The target was a globin family protein from Alphaproteobacteria, and the site was a stretch of its helices and adjoining loops.

Target sequence: MQREQIILVQDTWQHVLPIAEVAADLFYERLFEIDPNVKALFENADLSAQKGKLLQMLAATIADLHAPATLFRDLEELGHRHATYGVQPEHYDLVGKALLWTLEKGLADIWSIEVREAWAAAYGLIAQKMLKGAARAEMGDDYVQAYRNGLR

Starting minibinder, 64 residues: SDRRLKREAVEAARNGASIEELEKIVEKVEDRVVKMIVEYILKNMELFTPEGMIEFIRRLRRQV

The predicted pose of the binder on its target:
């Protein structure tokens, strides 16, 4: 990720923060619309609590985009935990699509090709590190390769 | 356009607009998703003040 992309993600994130609760609602609505089968991963979860955790994780991740050592370790741990919940590599593609759609709607007139590319690069990095955490105890590189093929 | 109306709602909230002023903006919005966002702005106008945003960010950091 380039420095100007990090700044653009951080700057536009400031516009998302005041609407973060409704953005989280829209994100899950879109995610379940794209693939209703993913909803099963949340059947026993308090969705309100899951939205809070999502916002906390995303805020911390965005704040640390310039400090990769701490960020990457945290993302790998998060990816490891999500694998134990049954999250598969193809689910990261669905999440990416739902995220970019939600940001487009929430940022509205601020959304541009440059903003979209910056957020796609940020999410790609997040997914890559989470997939690395998911794979390190089991299969190594196979999950990373499947994720890259699924983004295409 | 709905994109412009969303920007107008944000500015109105920052400037301390009345509920009635924001409701007029909500009525003009056609897209369901944008309308949900603008309705949220109306219900949470304090988040568009510096004080409200500072408190929101403080709550997020406490859970780290």
């Amino acid at each position: 990720m380039q420095r100007e992309q990090i700044i653009l993600v951080q700057d536009t994130w400031q516009h998302v923060l005041p609407i973060a609760e409704v953005a989280a609602d829209l994100f899950y609505e879109r995610l379940f619309e794209i693939d209703p089968n993913v909803k099963a991963l949340f059947e026993n979860a308090d969705l309100s609590a899951q939205k809070g955790k999502l916002l906390q994780m995303l805020a911390a991740t965005i704040a640390d985009l310039h400090a990769p050592a701490t960020l990457f370790r945290d993302l790998e741990e998060l990816g490891h935990r999500h694998a134990t919940y049954g999250v598969q590599p193809e689910h990261y593609d669905l999440v990416g699509k739902a995220l970019l759609w939600t940001l487009e709607k929430g940022l509205a007139d601020i959304w541009s090709i440059e903003v979209r590319e910056a957020w796609a690069a940020a999410y790609g990095l997040i997914a890559q590190k989470m997939l690395k955490g998911a794979a390190r105890a089991e299969m190594g590189d196979d999950y990373v390769q499947a994720y890259r093929n699924g983004l295409r | 356009s709905d994109r412009r109306l969303k920007r107008e709602a944000v500015e109105a909230a920052r400037n301390g607009a009345s509920i009635e002023e924001l409701e007029k903006i909500v009525e003009k919005v056609e897209d369901r998703v944008v309308k949900m966002i603008v309705e949220y702005i109306l219900k949470n106008m304090e988040l568009f003040t510096p004080e409200g945003m500072i408190e929101f960010i403080r709550r997020l950091r406490r859970q780290v």

On the target, L17, P18, I19, V22, L26 and W101 formed a nonpolar surface, accompanied by the charged E21, E29, K105 and D109. The binder laid helix 3 across this surface, with helix 1 beside the target's A108 loop and helix 4 near its L17 and Q56. All structures and changes in binding described here were computed predictions, and none was checked by measurement. Each trial altered the best binder so far, called the parent sequence.

Trial 1, I37K with F48Y, was inferior to the starting design by the score. In the parent, I37 on helix 3 lay against target I19, L26 and K105, and the loop residue F48 rested on target P18. The variant could not be placed reliably. A charge in that largely nonpolar setting was probably costly, although the added hydroxyl at position 48 may have contributed.

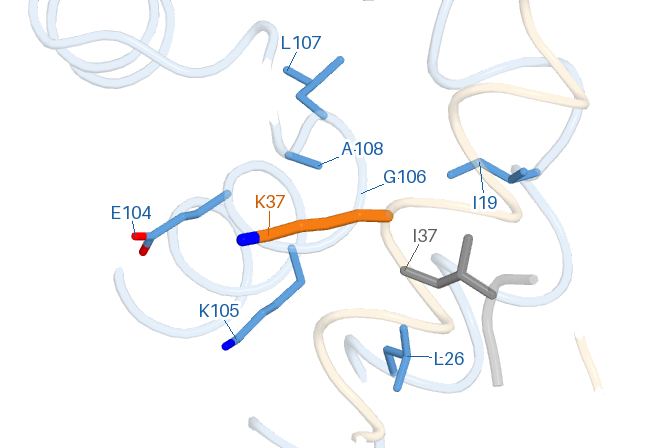
I37K overlaid on the parent's pose near target I19, L26 and K105, with the old side chain gray, the new one orange and target residues blue. These views use one predicted model apiece and draw its polar contacts as dashes; some don't hold up in repeat predictions, and the text doesn't count them.

Trial 2 combined R14L and Y40N and also scored as inferior. R14 on helix 1 had only grazed target H15, whereas Y40 on helix 3 had covered target I19, E21 and V22. No dependable complex emerged. Small, polar asparagine seemed a poor replacement for a broad ring, but the two effects were not separated.

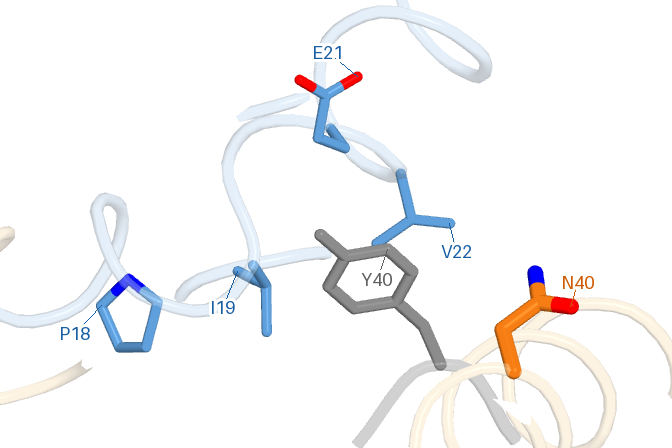
Y40N overlaid on the parent's pose, with target P18, I19, E21 and V22.

In trial 3, R3E and I41L gave an inferior score. R3 on helix 1 had hydrogen-bonded to the backbone of target A108 and W111, while I41 on helix 3 had scarcely reached target I19. The variant's placement was uncertain. Glutamate cannot donate hydrogen bonds as arginine does, and it may have been repelled by nearby target D109.

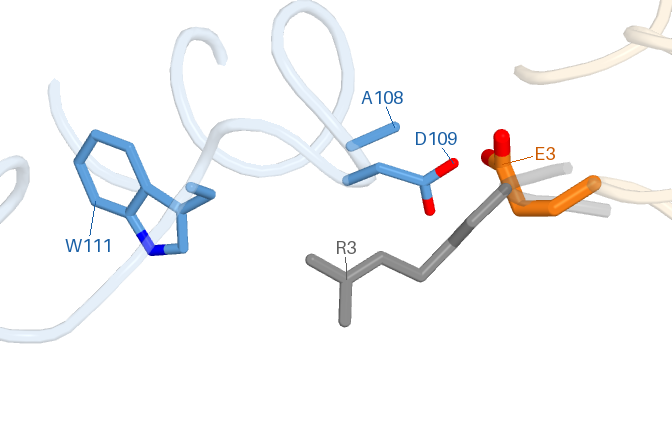
R3E beside target A108, D109 and W111.

Trial 4 paired R3S with Y40M, and the result was inferior by the score. No trustworthy pose was obtained. Serine was probably too short to reach the backbone of target A108 and W111, and methionine, though nonpolar, lacked the flat face that Y40 had set against target I19 and V22. Either change could have been responsible.

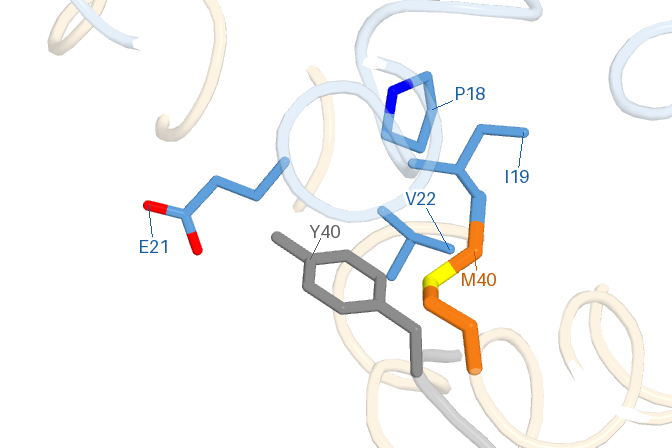
Y40M with target P18, I19, E21 and V22.

V33K and L47I, in trial 5, scored as inferior to the parent sequence. V33 on helix 3 had nestled among target L26, W101 and K105, and the loop residue L47 had touched target P18. The new contacts could not be established. A lysine there would plausibly be both partly buried and repelled by target K105, though a cost from L47I was also possible.

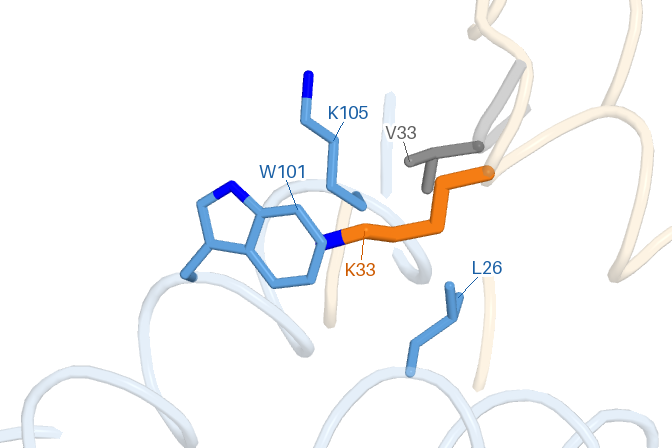
V33K overlaid on the parent's pose, among target L26, W101 and K105.

Trial 6 introduced K6L and V64A and was far superior by the score. On helix 1, K6 had hydrogen-bonded to the backbone of target G106, and L6 instead packed against target A108. At the C terminus, V64 had made no lasting contact, but A64 settled against target Q56. Binder R14 also gained a hydrogen bond to target H15. Better packing at both ends of the site may explain the gain, which could not be assigned to either substitution alone. This variant became the parent sequence.

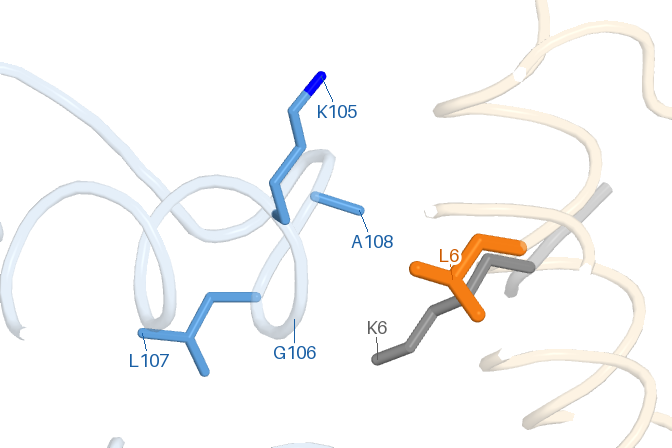
K6L beside target K105, G106, L107 and A108.

Trial 7, R3H with M36I, scored about level with the new parent. H3 lay against target A108 and D109 without arginine's backbone hydrogen bonds, and I36 on helix 3 kept methionine's contact with target L26. Hydrogen bonds from binder R14 to target H15 and from binder Y40 to target E21 also disappeared. These bonds apparently added little, or the new packing offset their loss. The parent was retained.

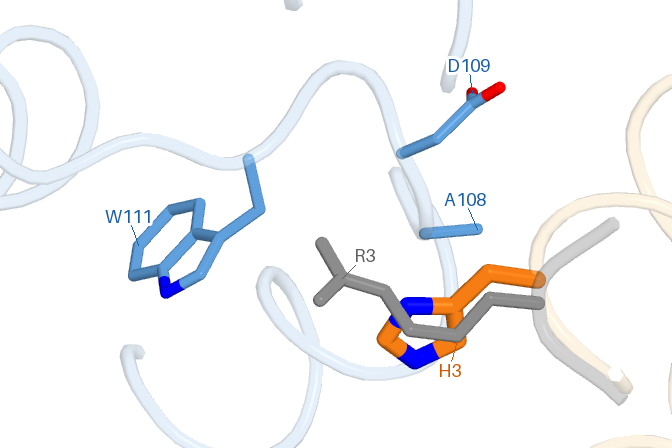
R3H with target A108, D109 and W111.

In trial 8, R3K and A64G left the score essentially unchanged. K3 still touched target A108 but gave up the backbone hydrogen bonds, G64 only brushed target Q56, and binder R14 lost its bond to target H15. This suggested that neither the arginine nor the terminal methyl group was essential. Neither substitution was kept.

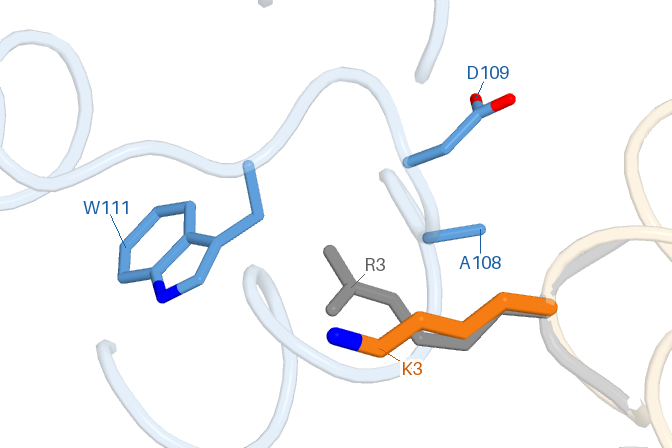
R3K near target A108, D109 and W111.

Trial 9 tested V33I with L60Y, which proved far inferior by the score. V33 had fitted against target L26, W101 and K105, and L60 on helix 4 against target L55. The variant had no convincing pose. Both substitutions added bulk, so crowding at one or both positions was a reasonable explanation.

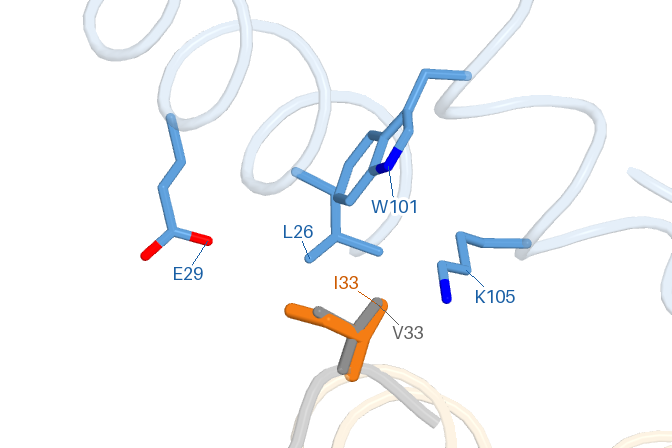
V33I among target L26, E29, W101 and K105.

The L47I and F48D variant of trial 10 scored as far inferior. Both original loop residues had leaned on target P18, and no reliable arrangement survived their replacement. Aromatic rings pack well on proline, whereas aspartate favors water, making F48D the likelier cause. Still, L47I was also present in trial 5 and could not be assumed harmless.

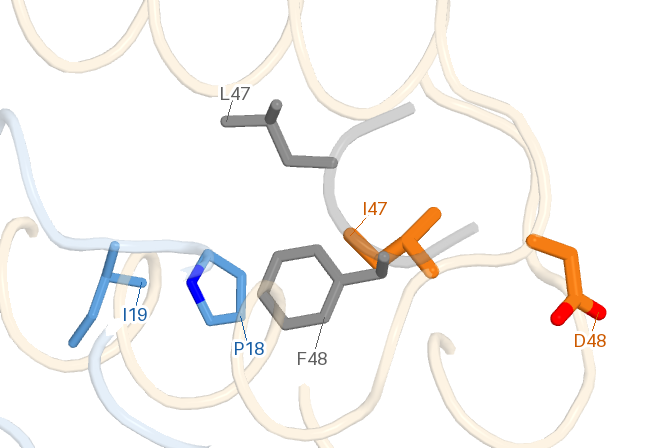
F48D and L47I overlaid on the parent's pose, with target P18 and I19.

With N15R and E55R, trial 11 was superior by the score. Neither position 15 on helix 1 nor position 55 on helix 4 held a steady contact with the target, before or after. Elsewhere, binder F56 regained the packing on target L17 seen in the starting design. Direct contacts did not explain the result, which may have reflected added positive charge or a small shift of helix 4. Both substitutions entered the parent sequence.

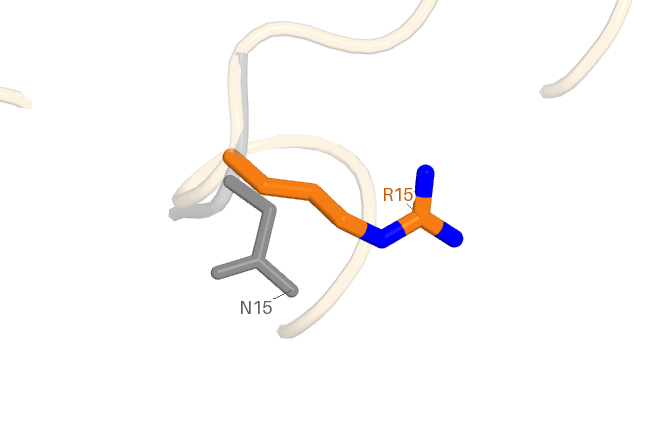
N15R, with no target residue close enough to be drawn.

Trial 12 made D31H and Y40H, and its score was far inferior. The loop residue D31 had formed a salt bridge with target K105. Y40 had packed on target I19, E21 and V22 while hydrogen-bonding to that glutamate. The complex could no longer be modelled with confidence. Histidine removed the negative charge at one position and offered a smaller, more polar ring at the other, and either could have mattered.

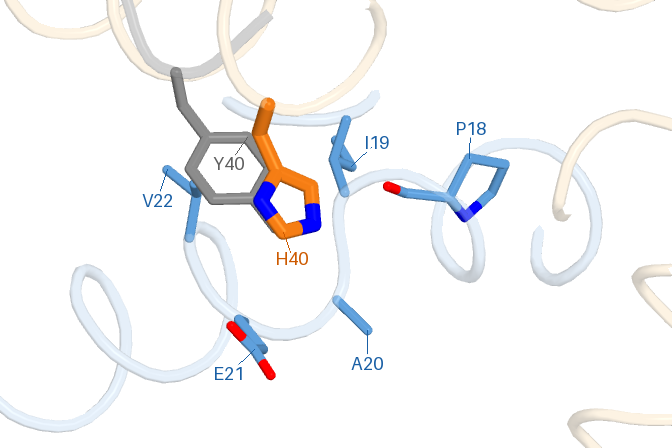
Y40H beside target I19, E21 and V22.

Trial 13, I37V with Y40F, came out far inferior by the score. Valine shortened the side chain that had reached target I19, L26 and K105, and phenylalanine removed the hydroxyl bonded to target E21. The resulting pose was unreliable. Since trial 7 had lost that hydrogen bond without evident cost, looser packing at position 37 was a plausible cause, though it was not isolated.

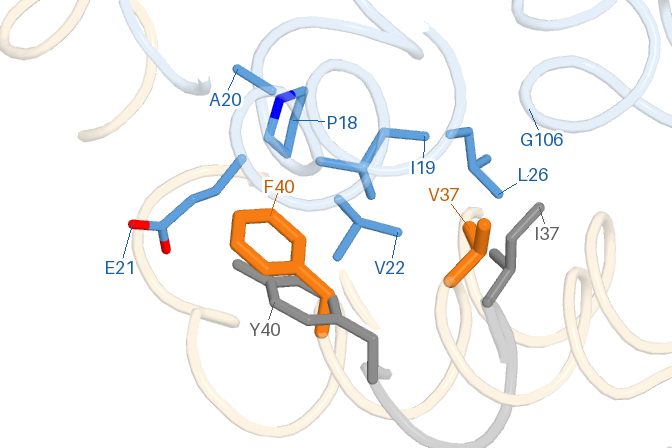
Y40F and I37V with target I19, E21, V22 and L26.

The single substitution F56Y in trial 14 was superior by the score. On helix 4, F56 had contacted target L17, A20 and E21. Y56 gave up target L17, kept the other packing and hydrogen-bonded to target E21, while binder Y40 lost its own bond to that residue. The hydroxyl probably suited this partly polar spot by giving the carboxylate a partner while the ring stayed packed. F56Y was carried forward.

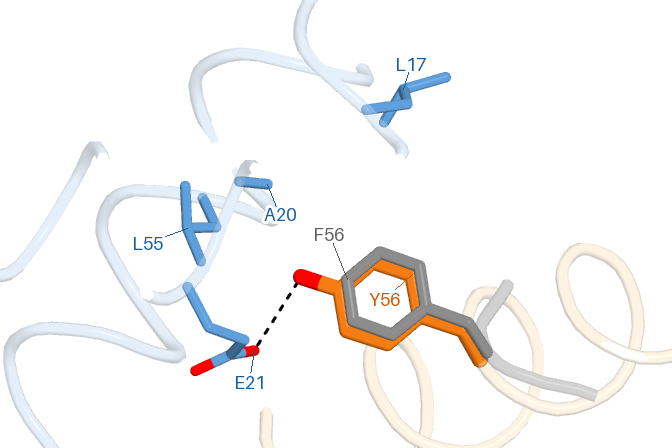
F56Y near target L17, A20, E21 and L55.

Q63R and A64G, in trial 15, scored on a par with the parent sequence. Q63 on helix 4 had only skimmed target G52, whereas R63 formed a salt bridge with target E21 and a hydrogen bond to the backbone of target S48. G64 traded alanine's packing on target Q56 for a hydrogen bond from its own backbone. Binder Y56 lost contact with target A20. The new polar contacts may only have repaid that loss and the cost of shedding water, and the parent stood.

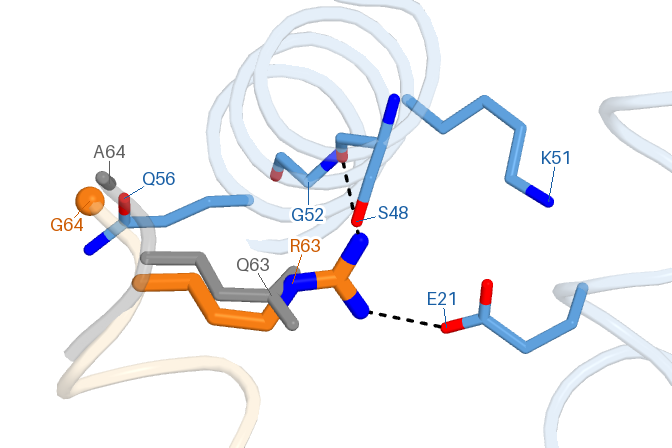
Q63R and A64G with target E21, S48, G52 and Q56.

Trial 16, Y56A alone, was far inferior by the score. Tyrosine's packing on target A20 and E21 vanished along with its hydrogen bond, and alanine made no stable contact. Binder Y40 recovered its bond to target E21, binder F48 reached target I19, and the backbone of binder Q63 bonded to target Q56. These adjustments evidently could not replace the large side chain.

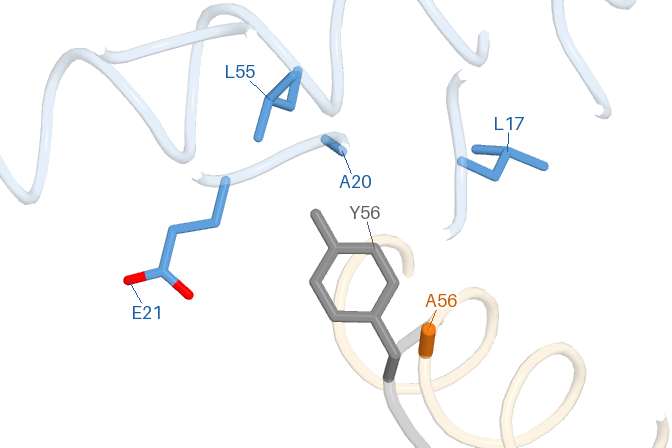
Y56A beside target L17, A20, E21 and L55.

In trial 17, Y56N likewise gave a far inferior score. N56 hydrogen-bonded to the backbone of target L17 but abandoned target A20 and E21. Binder F48 gained contact with target I19, while binder M53 and L60 lost their packing on target L17 and Q56, respectively. A polar group alone appeared insufficient, and the ring may have helped seat helix 4.

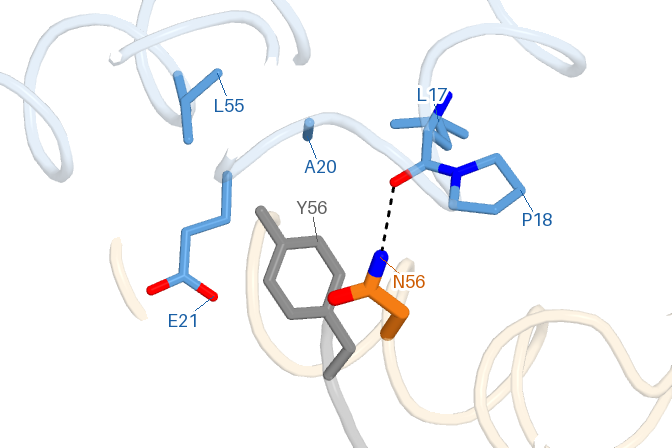
Y56N with target L17, P18, A20 and E21.

Trial 18 reversed a charge with R7E and was inferior by the score. R7 on helix 1 had formed a salt bridge with target D109. E7 still touched that aspartate, now placing like charges together. Binder R3 took up a salt bridge with target D109, but binder D31 lost its own with target K105. Repulsion and the lost pairings probably outweighed the compensation, and R7 was kept.

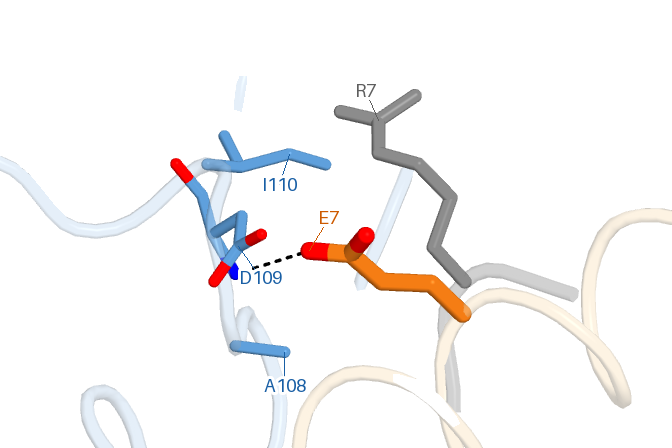
R7E beside target A108, D109 and I110.

The best design overall came from trial 14 and carried K6L, N15R, E55R, F56Y and V64A. It was far superior to the starting design by the score, and its interface was predicted with confidence.

Final sequence: SDRRLLREAVEAARRGASIEELEKIVEKVEDRVVKMIVEYILKNMELFTPEGMIRYIRRLRRQA

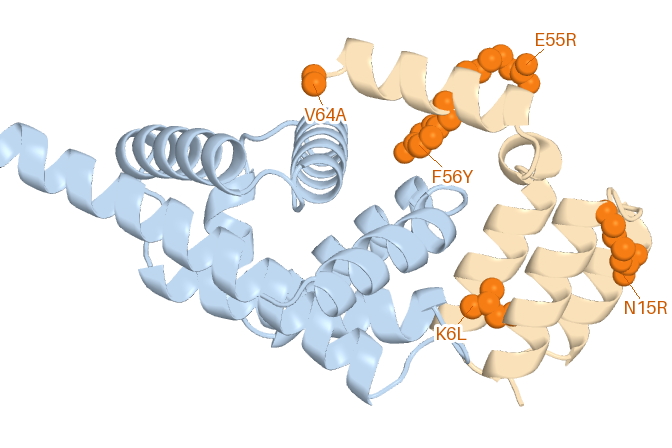
The whole final complex, with the target pale blue, the binder pale orange and side chains that differ from the start as orange spheres.

Against this target, the predictions favored a closely fitted nonpolar core bordered by complementary charges. The clearest evidence came from single substitutions. Binder position 56 did best with an aromatic ring against target A20 and E21, preferably tyrosine with its hydrogen bond, and alanine or asparagine was far inferior. Position 7 favored arginine over glutamate opposite target D109.

Paired substitutions gave less certain support for keeping binder V33, I37 and Y40 over target I19, V22, L26 and W101, binder L47 and F48 on target P18, binder L60 on target L55, and binder D31 opposite target K105. Variants that put charge into the nonpolar contacts or resized their side chains generally fared worse, even with conservative replacements, although M36I was tolerated. In the binder, L6 together with A64 improved predicted binding, as did R15 together with R55 away from the interface. Position 3 accepted histidine or lysine, and extra polar contacts at the C terminus brought no net gain. The changes the predictions argued against were charge in the core, loss of aromatic packing and an acidic side chain facing target D109.